The target is a MYB DNA-binding domain-containing protein from the fungal order Onygenales, or possibly one domain of it. The site combines helical surface with neighboring loops, where hydrophobic side chains lie among charged ones.

Target sequence: MPDPAPRPRGPKLKFTPEEDSLLVELKENKNLTWKQIADFFPGRTSGTLQVRYCTKLKAKATVWTDEAVQRLRNAIQDYENDRWRVIATKVGSGFSPAACREKAAEL

The binder is a nanobody of 123 residues, and it starts as: DVQLVESGGGLVQAGGSLRLSCAASGFTVSSAAMYWGRQAPGKGREWVSGISRSGGRTYYASSVKGRFTISRDNAKNTLYLQMNNLKPEDTALYYCATAKLSDSGGARVTIYWGQGTQVTVSS

Residues are numbered sequentially along each chain, not by an antibody scheme. Every structure here is a computed model, and every binding outcome is a prediction drawn from it rather than a measurement. Each variant is made from the best design so far, called the parent, and compared with it.

## Position 99

In the binder's CDR3 loop, Ala99 rests against target Pro42. Does leucine in place of Ala99 affect binding?

It seems to: predicted binding improves. Leu99 keeps the contact with Pro42 and reaches target Leu22 and Phe41, although binder Tyr35 loses touch with target Phe40. The longer side chain probably fills hydrophobic space that alanine leaves open. This variant becomes the parent.

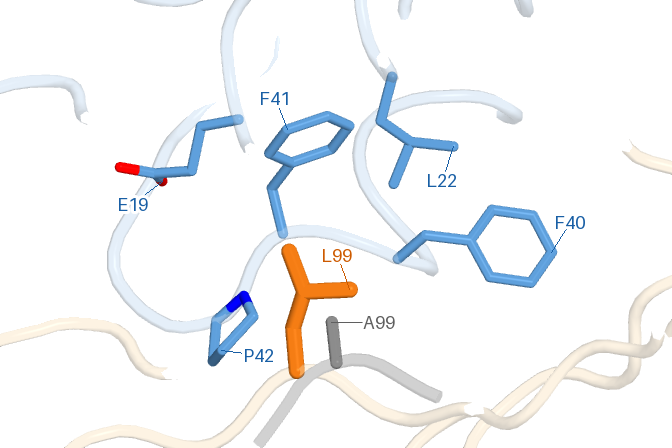
Leucine (orange) in place of Ala99 (gray), with target residues including Leu22, Phe41 and Pro42 in blue. These views use one predicted model apiece and draw its polar contacts as dashes; the text goes by what most predictions agree on, which may be fewer bonds.

## Position 52

Ser52, in CDR2, lies against target Asp39. Is tyrosine in place of Ser52 an improvement?

No, it is a large predicted regression. The model finds no reliable placement for the binder, so there are no new contacts to read. Perhaps an aromatic ring cannot fit where the small serine sits.

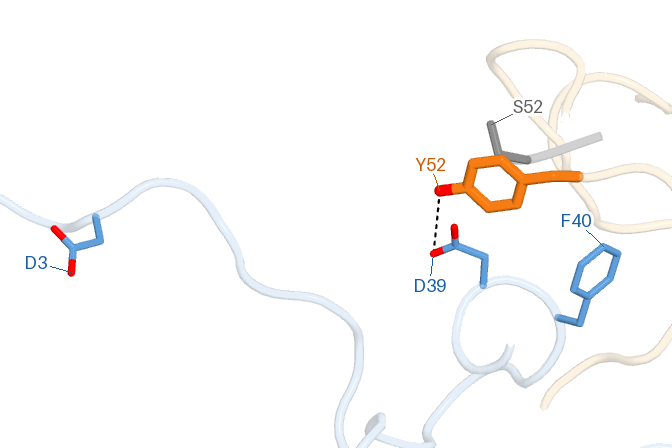
Tyrosine in place of Ser52, with target Asp39 and Phe40.

## Position 99 again

The parent's Leu99 touches target Leu22, Phe41 and Pro42. What does tyrosine in place of Leu99 do to affinity?

It sharply reduces predicted affinity and leaves the binding arrangement uncertain. A space that suits flexible leucine may not accept a rigid ring tipped with a polar hydroxyl. Leucine stays.

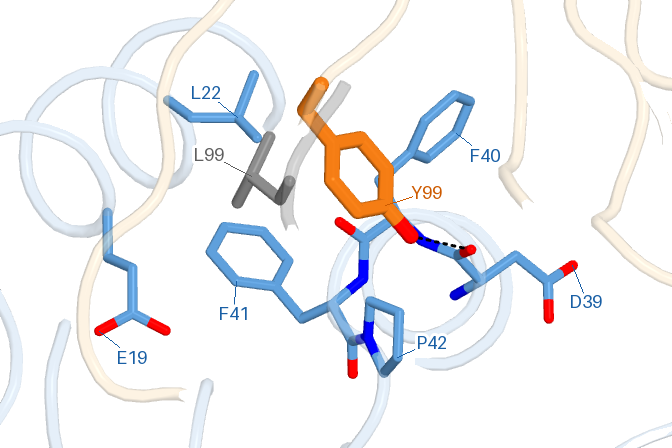
Tyrosine in place of Leu99, with target Leu22, Phe41 and Pro42.

## Position 101

Farther along CDR3, Leu101 sits against target Leu13 and Pro42. Would tyrosine in place of Leu101 help or hurt?

It is predicted to hurt badly, and no dependable complex emerges. Tyrosine may be too bulky to lie against these target loops as leucine does.

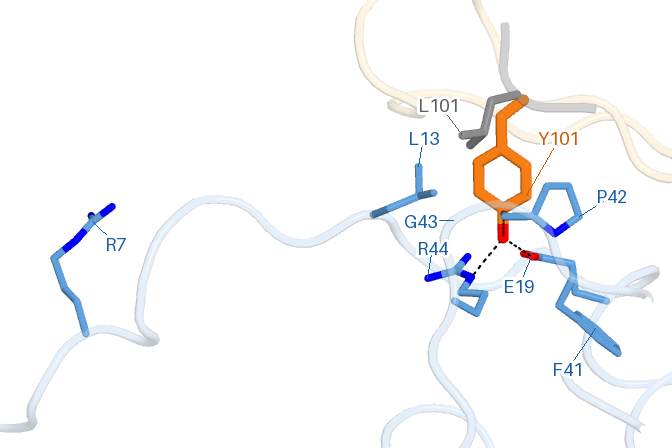
Tyrosine in place of Leu101, with target Leu13, Pro42 and Gly43.

## Positions 33 and 59

Ala33 in CDR1 touches target Phe40. Tyr59 in CDR2 lies against target Gln36, Asp39 and Phe40, and hydrogen-bonds to Asp39. How does a variant with phenylalanine in place of Ala33 and leucine in place of Tyr59 compare with the parent?

It falls far short in predicted affinity, with no trustworthy binding geometry. Phenylalanine could crowd Phe40, and leucine's side chain cannot make the hydrogen bond, but we cannot divide the blame.

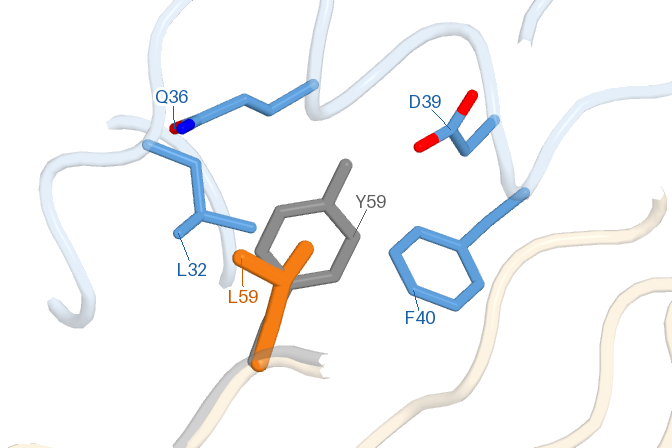
Leucine in place of Tyr59, overlaid on the parent's pose, with target Gln36, Asp39 and Phe40.

## Positions 99 and 100

Binder Leu99 nestles among target Leu22, Phe41 and Pro42, while its neighbor Lys100 only grazes Pro42. Do histidine in place of Leu99 and leucine in place of Lys100 affect binding?

They seem to: predicted binding weakens greatly, and the binder's position is unresolved. A polar ring at 99 may suit this hydrophobic patch poorly, as with tyrosine, though the loss of lysine could also matter.

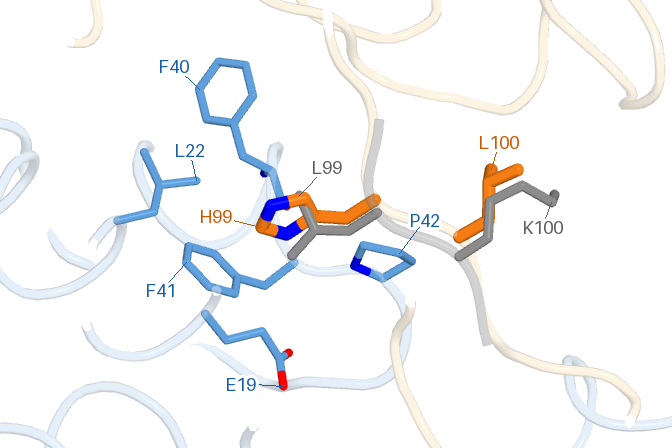
Histidine in place of Leu99 and leucine in place of Lys100, with target Leu22, Phe41 and Pro42.

## Position 111

Ile111, late in CDR3, leans on target Glu18. Does threonine in place of Ile111 represent an improvement?

No, predicted binding is about the same. Thr111 still meets Glu18. Elsewhere, binder Trp47 gains contact with target Leu22 but loses backbone hydrogen bonds to target Glu25 and Lys30. A smaller, polar residue appears tolerable beside the glutamate, but the parent is retained.

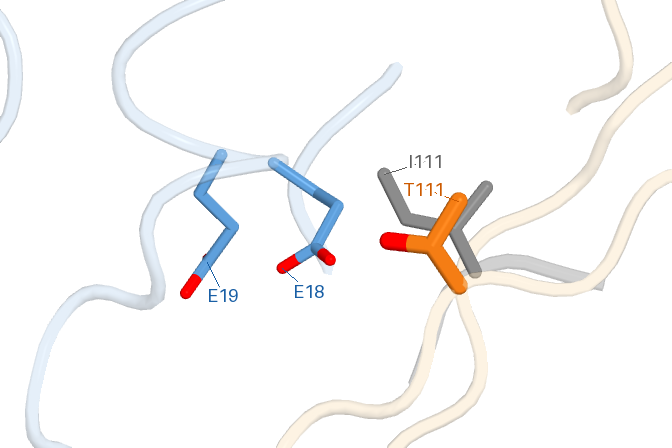
Threonine in place of Ile111, with target Glu18 and Glu19.

## Positions 35 and 50

Tyr35 in CDR1 contacts target Leu22, and Gly50 in CDR2 just brushes target Phe40. What do serine in place of Tyr35 and arginine in place of Gly50 do to affinity?

They reduce computed affinity steeply, and the model cannot place the binder with confidence. Serine removes an aromatic surface, while arginine brings bulk and charge toward a hydrophobic patch. Either could be responsible.

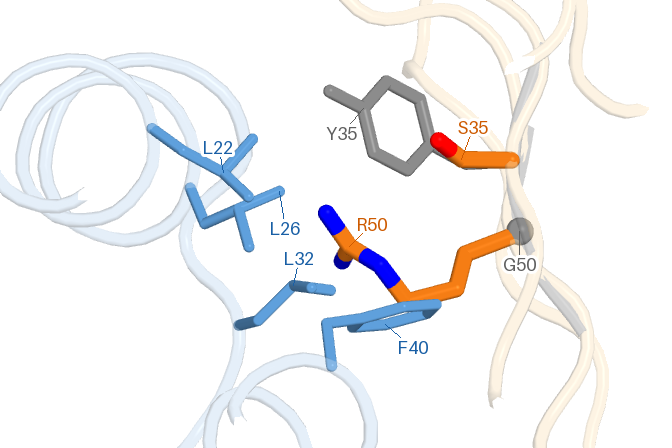
Serine in place of Tyr35 and arginine in place of Gly50, overlaid on the parent's pose, with target Leu22, Leu26 and Phe40.

## Positions 101 and 111

In CDR3, Leu101 meets target Leu13 and Pro42, and Ile111 meets target Glu18. Would tyrosine in place of Leu101, together with glutamate in place of Ile111, help or hurt?

The pair is predicted to hurt severely and gives no credible arrangement. Glutamate might repel Glu18, but the tyrosine alone already brings a large predicted loss, so we learn little about position 111.

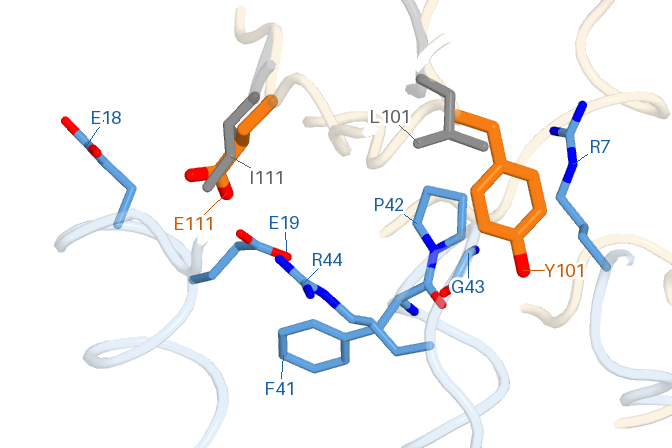
Tyrosine in place of Leu101 and glutamate in place of Ile111, overlaid on the parent's pose, with target Glu18, Glu19 and Pro42.

## Position 111 again

Binder Ile111 still rests on target Glu18. How does a variant with leucine in place of Ile111 compare with the parent?

It outperforms the parent in predicted affinity. Leu111 keeps the same partner, and binder Val109 gains contact with target Leu13. Moving the side chain's branch point may let CDR3 settle more comfortably, though the contact at 111 itself does not explain the gain. The parent now carries Leu99 and Leu111.

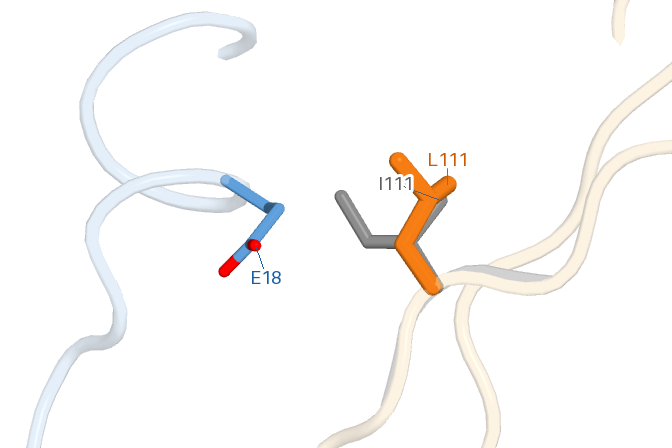
Leucine in place of Ile111 beside target Glu18, with the earlier binder overlaid on the new pose.

## Position 33

The methyl group of binder Ala33 sits by target Phe40. Does asparagine in place of Ala33 affect binding?

It seems to: predicted binding weakens greatly. Asn33 touches target Asp39 and Phe40 and even hydrogen-bonds to the Asp39 backbone, but the binder shifts and its Leu101 leaves target Leu13. Accommodating a larger, polar group probably costs more than the new bond returns.

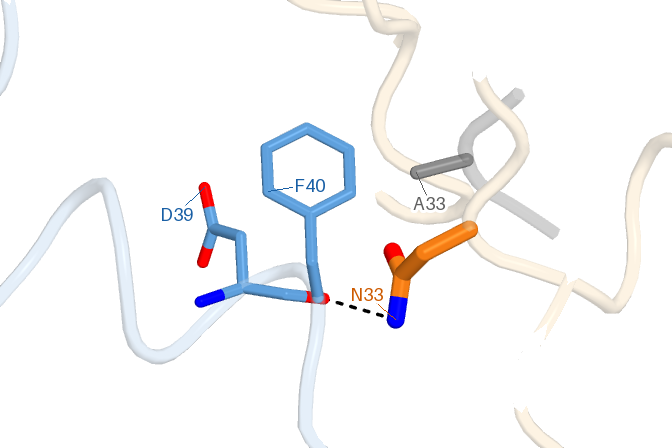
Asparagine in place of Ala33, with target Asp39 and Phe40.

## Position 59

Binder Tyr59 spans target Gln36, Asp39 and Phe40, with a hydrogen bond to Asp39. Is histidine in place of Tyr59 an improvement?

No, the prediction is a large regression. His59 keeps the hydrogen bond and still meets Gln36 and Phe40, but no longer lies snugly against Asp39. The binder shifts, its Trp47 gaining target Leu22 and its Val109 losing target Leu13. Tyrosine's size and reach apparently matter beyond the bond itself.

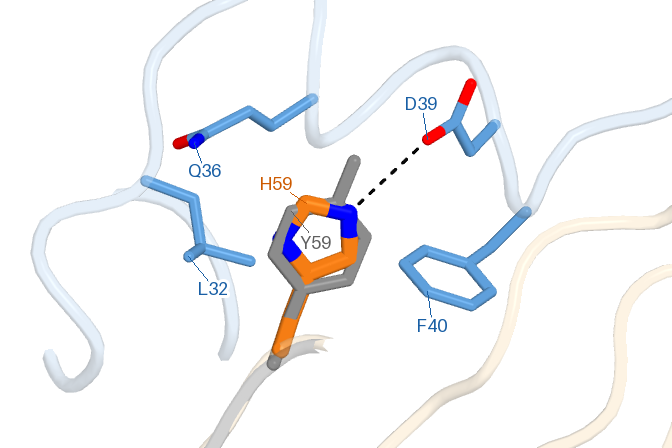
Histidine in place of Tyr59, with target Gln36, Asp39 and Phe40.

## Positions 100 and 101

In CDR3, Lys100 hardly reaches target Pro42, whereas Leu101 presses on both Pro42 and Leu13. What do leucine in place of Lys100 and serine in place of Leu101 do to affinity?

They reduce predicted affinity sharply. Leu100 remains at the fringe of Pro42, and Ser101 keeps Pro42 but loses Leu13. Less hydrophobic surface at 101 is a plausible cause, though this variant cannot separate the mutations.

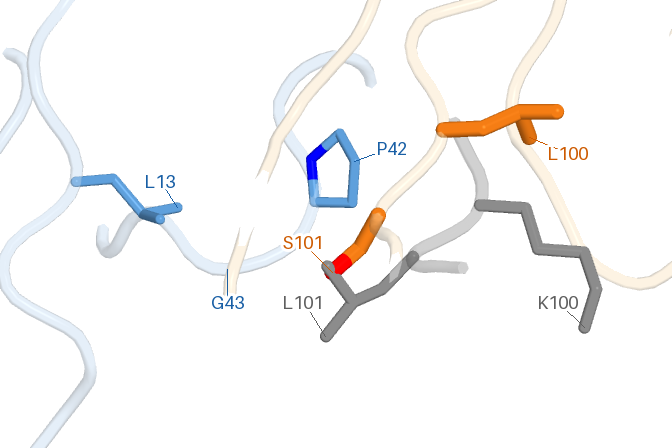
Leucine in place of Lys100 and serine in place of Leu101, with target Leu13, Pro42 and Gly43.

## Position 107

Ala107 in CDR3 makes only glancing contact with target Leu13. Would glycine in place of Ala107 help or hurt?

Neither, really: predicted binding is about the same, and the parent stays. Gly107 likewise skims Leu13, while binder Leu101 and Val109 both lose their contact with it. This suggests that close contact with Leu13 is dispensable.

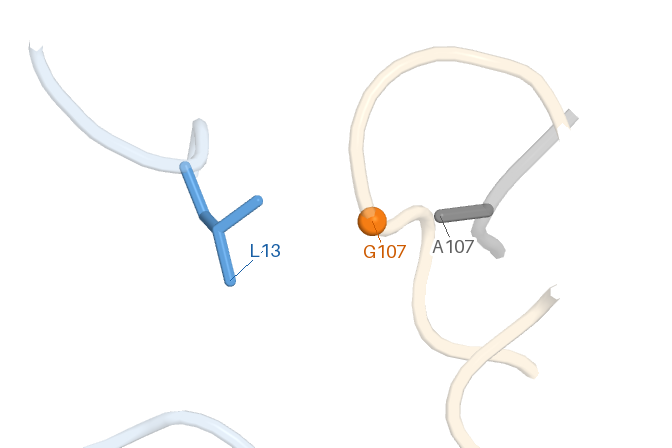
Glycine in place of Ala107, with target Leu13.

## Position 101 again

The parent's Leu101 lies against target Leu13 and Pro42. How does a variant with only serine in place of Leu101 compare?

It falls short of the parent in predicted affinity. Ser101 scarcely reaches Pro42, and binder Val109 loses Leu13, so leucine's hydrophobic bulk probably helps seat the loop. The loss is milder than when Leu100 accompanies this serine, hinting that Leu100 is unhelpful in that setting.

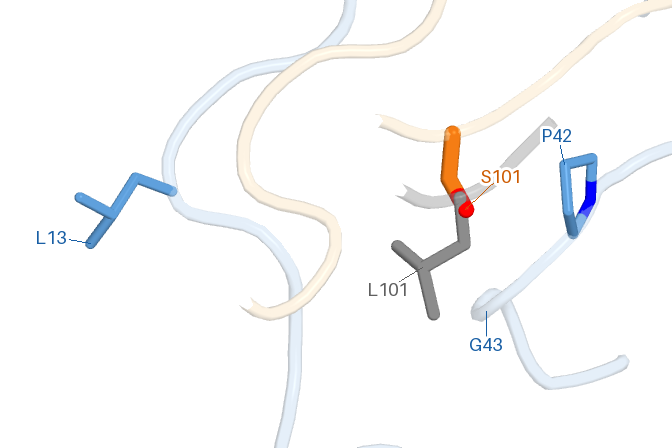
Serine in place of Leu101, with target Leu13, Pro42 and Gly43.

## Positions 57 and 99

In this parent, Arg57 of CDR2 forms a salt bridge with target Asp39, and Leu99 touches target Phe41 and Pro42. Do tyrosine in place of Arg57 and phenylalanine in place of Leu99 affect binding?

They seem to: predicted binding weakens. Tyr57 trades the salt bridge for contact with target Gln36, Asp39 and Phe40, while Phe99 meets target Glu18, Glu19, Leu22 and Pro42. The binder shifts, gaining hydrogen bonds from its Tyr35 to the target Phe40 backbone and from its Trp47 to target Ser21. However, its Glu46 loses a salt bridge to target Lys30, and Trp47 loses its backbone bond to target Glu25 and its contact with Leu26. The new contacts apparently fail to repay the lost ones, and neither mutation can be singled out.

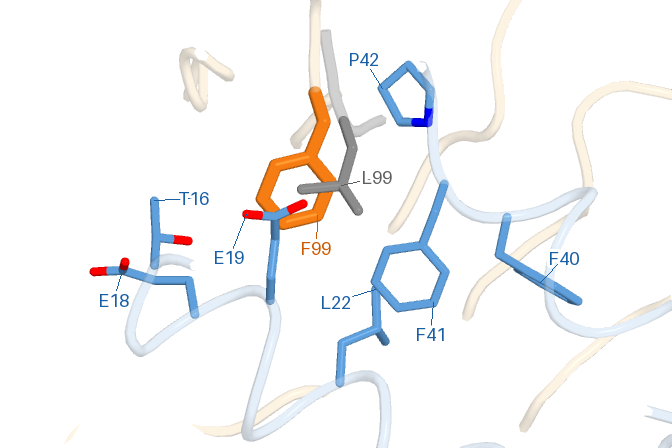
Phenylalanine in place of Leu99, with target Glu18, Glu19, Leu22 and Pro42.

## Positions 35 and 100

Binder Tyr35 now touches target Leu22 and Phe40, and binder Lys100 only brushes target Pro42. Do tryptophan in place of Tyr35 and leucine in place of Lys100 represent an improvement?

Yes, a predicted improvement, and both are kept. Trp35 has the same partners as tyrosine, and Leu100 remains marginal to Pro42. The broader ring may cover Leu22 and Phe40 more fully, but the unchanged contacts do not settle the matter, and neither mutation is tested alone.

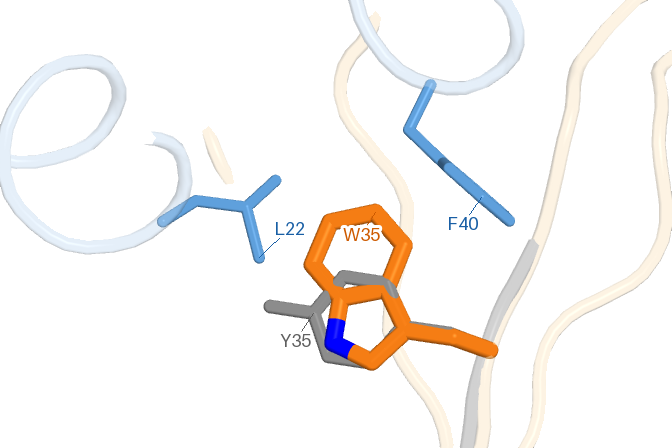
Tryptophan in place of Tyr35, with target Leu22 and Phe40 and the earlier binder overlaid on the new pose.

## What this target wants

The best design carries Trp35, Leu99, Leu100 and Leu111. It is predicted to bind far better than the starting design, with moderate confidence in the modelled interface.

Final sequence: DVQLVESGGGLVQAGGSLRLSCAASGFTVSSAAMWWGRQAPGKGREWVSGISRSGGRTYYASSVKGRFTISRDNAKNTLYLQMNNLKPEDTALYYCATLLLSDSGGARVTLYWGQGTQVTVSS

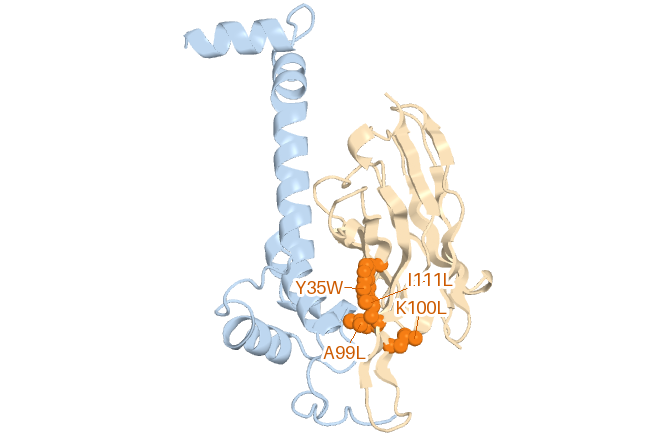
The whole final complex, with the target pale blue, the binder pale orange and the side chains that differ from the start as orange spheres.

The predictions favor hydrophobic side chains of well-matched size over target Leu22, Phe40, Phe41 and Pro42. In the binder, leucine is preferred to alanine or tyrosine at 99, to serine or tyrosine at 101, and to isoleucine at 111, where threonine is merely tolerated. Tryptophan at 35 is favored in company with Leu100, which itself hardly meets the target.

Around target Asp39 and Phe40, the predictions favor keeping the binder's small Ala33 and Ser52 and the hydrogen-bonding ring of Tyr59. The best design also retains salt bridges from Arg57 to target Asp39 and from framework Glu46 to target Lys30, with framework Trp47 lying across target Glu25, Leu26, Lys30 and Phe40, although none of these is tested on its own.

The predictions argue against aromatic rings at binder positions 52, 99 and 101, larger residues at 33, and shorter ones at 59 and 101. They also disfavor serine at 35 paired with arginine at 50. On this target, an added hydrogen bond is no assurance of better predicted binding when it comes with a shift of the whole binder.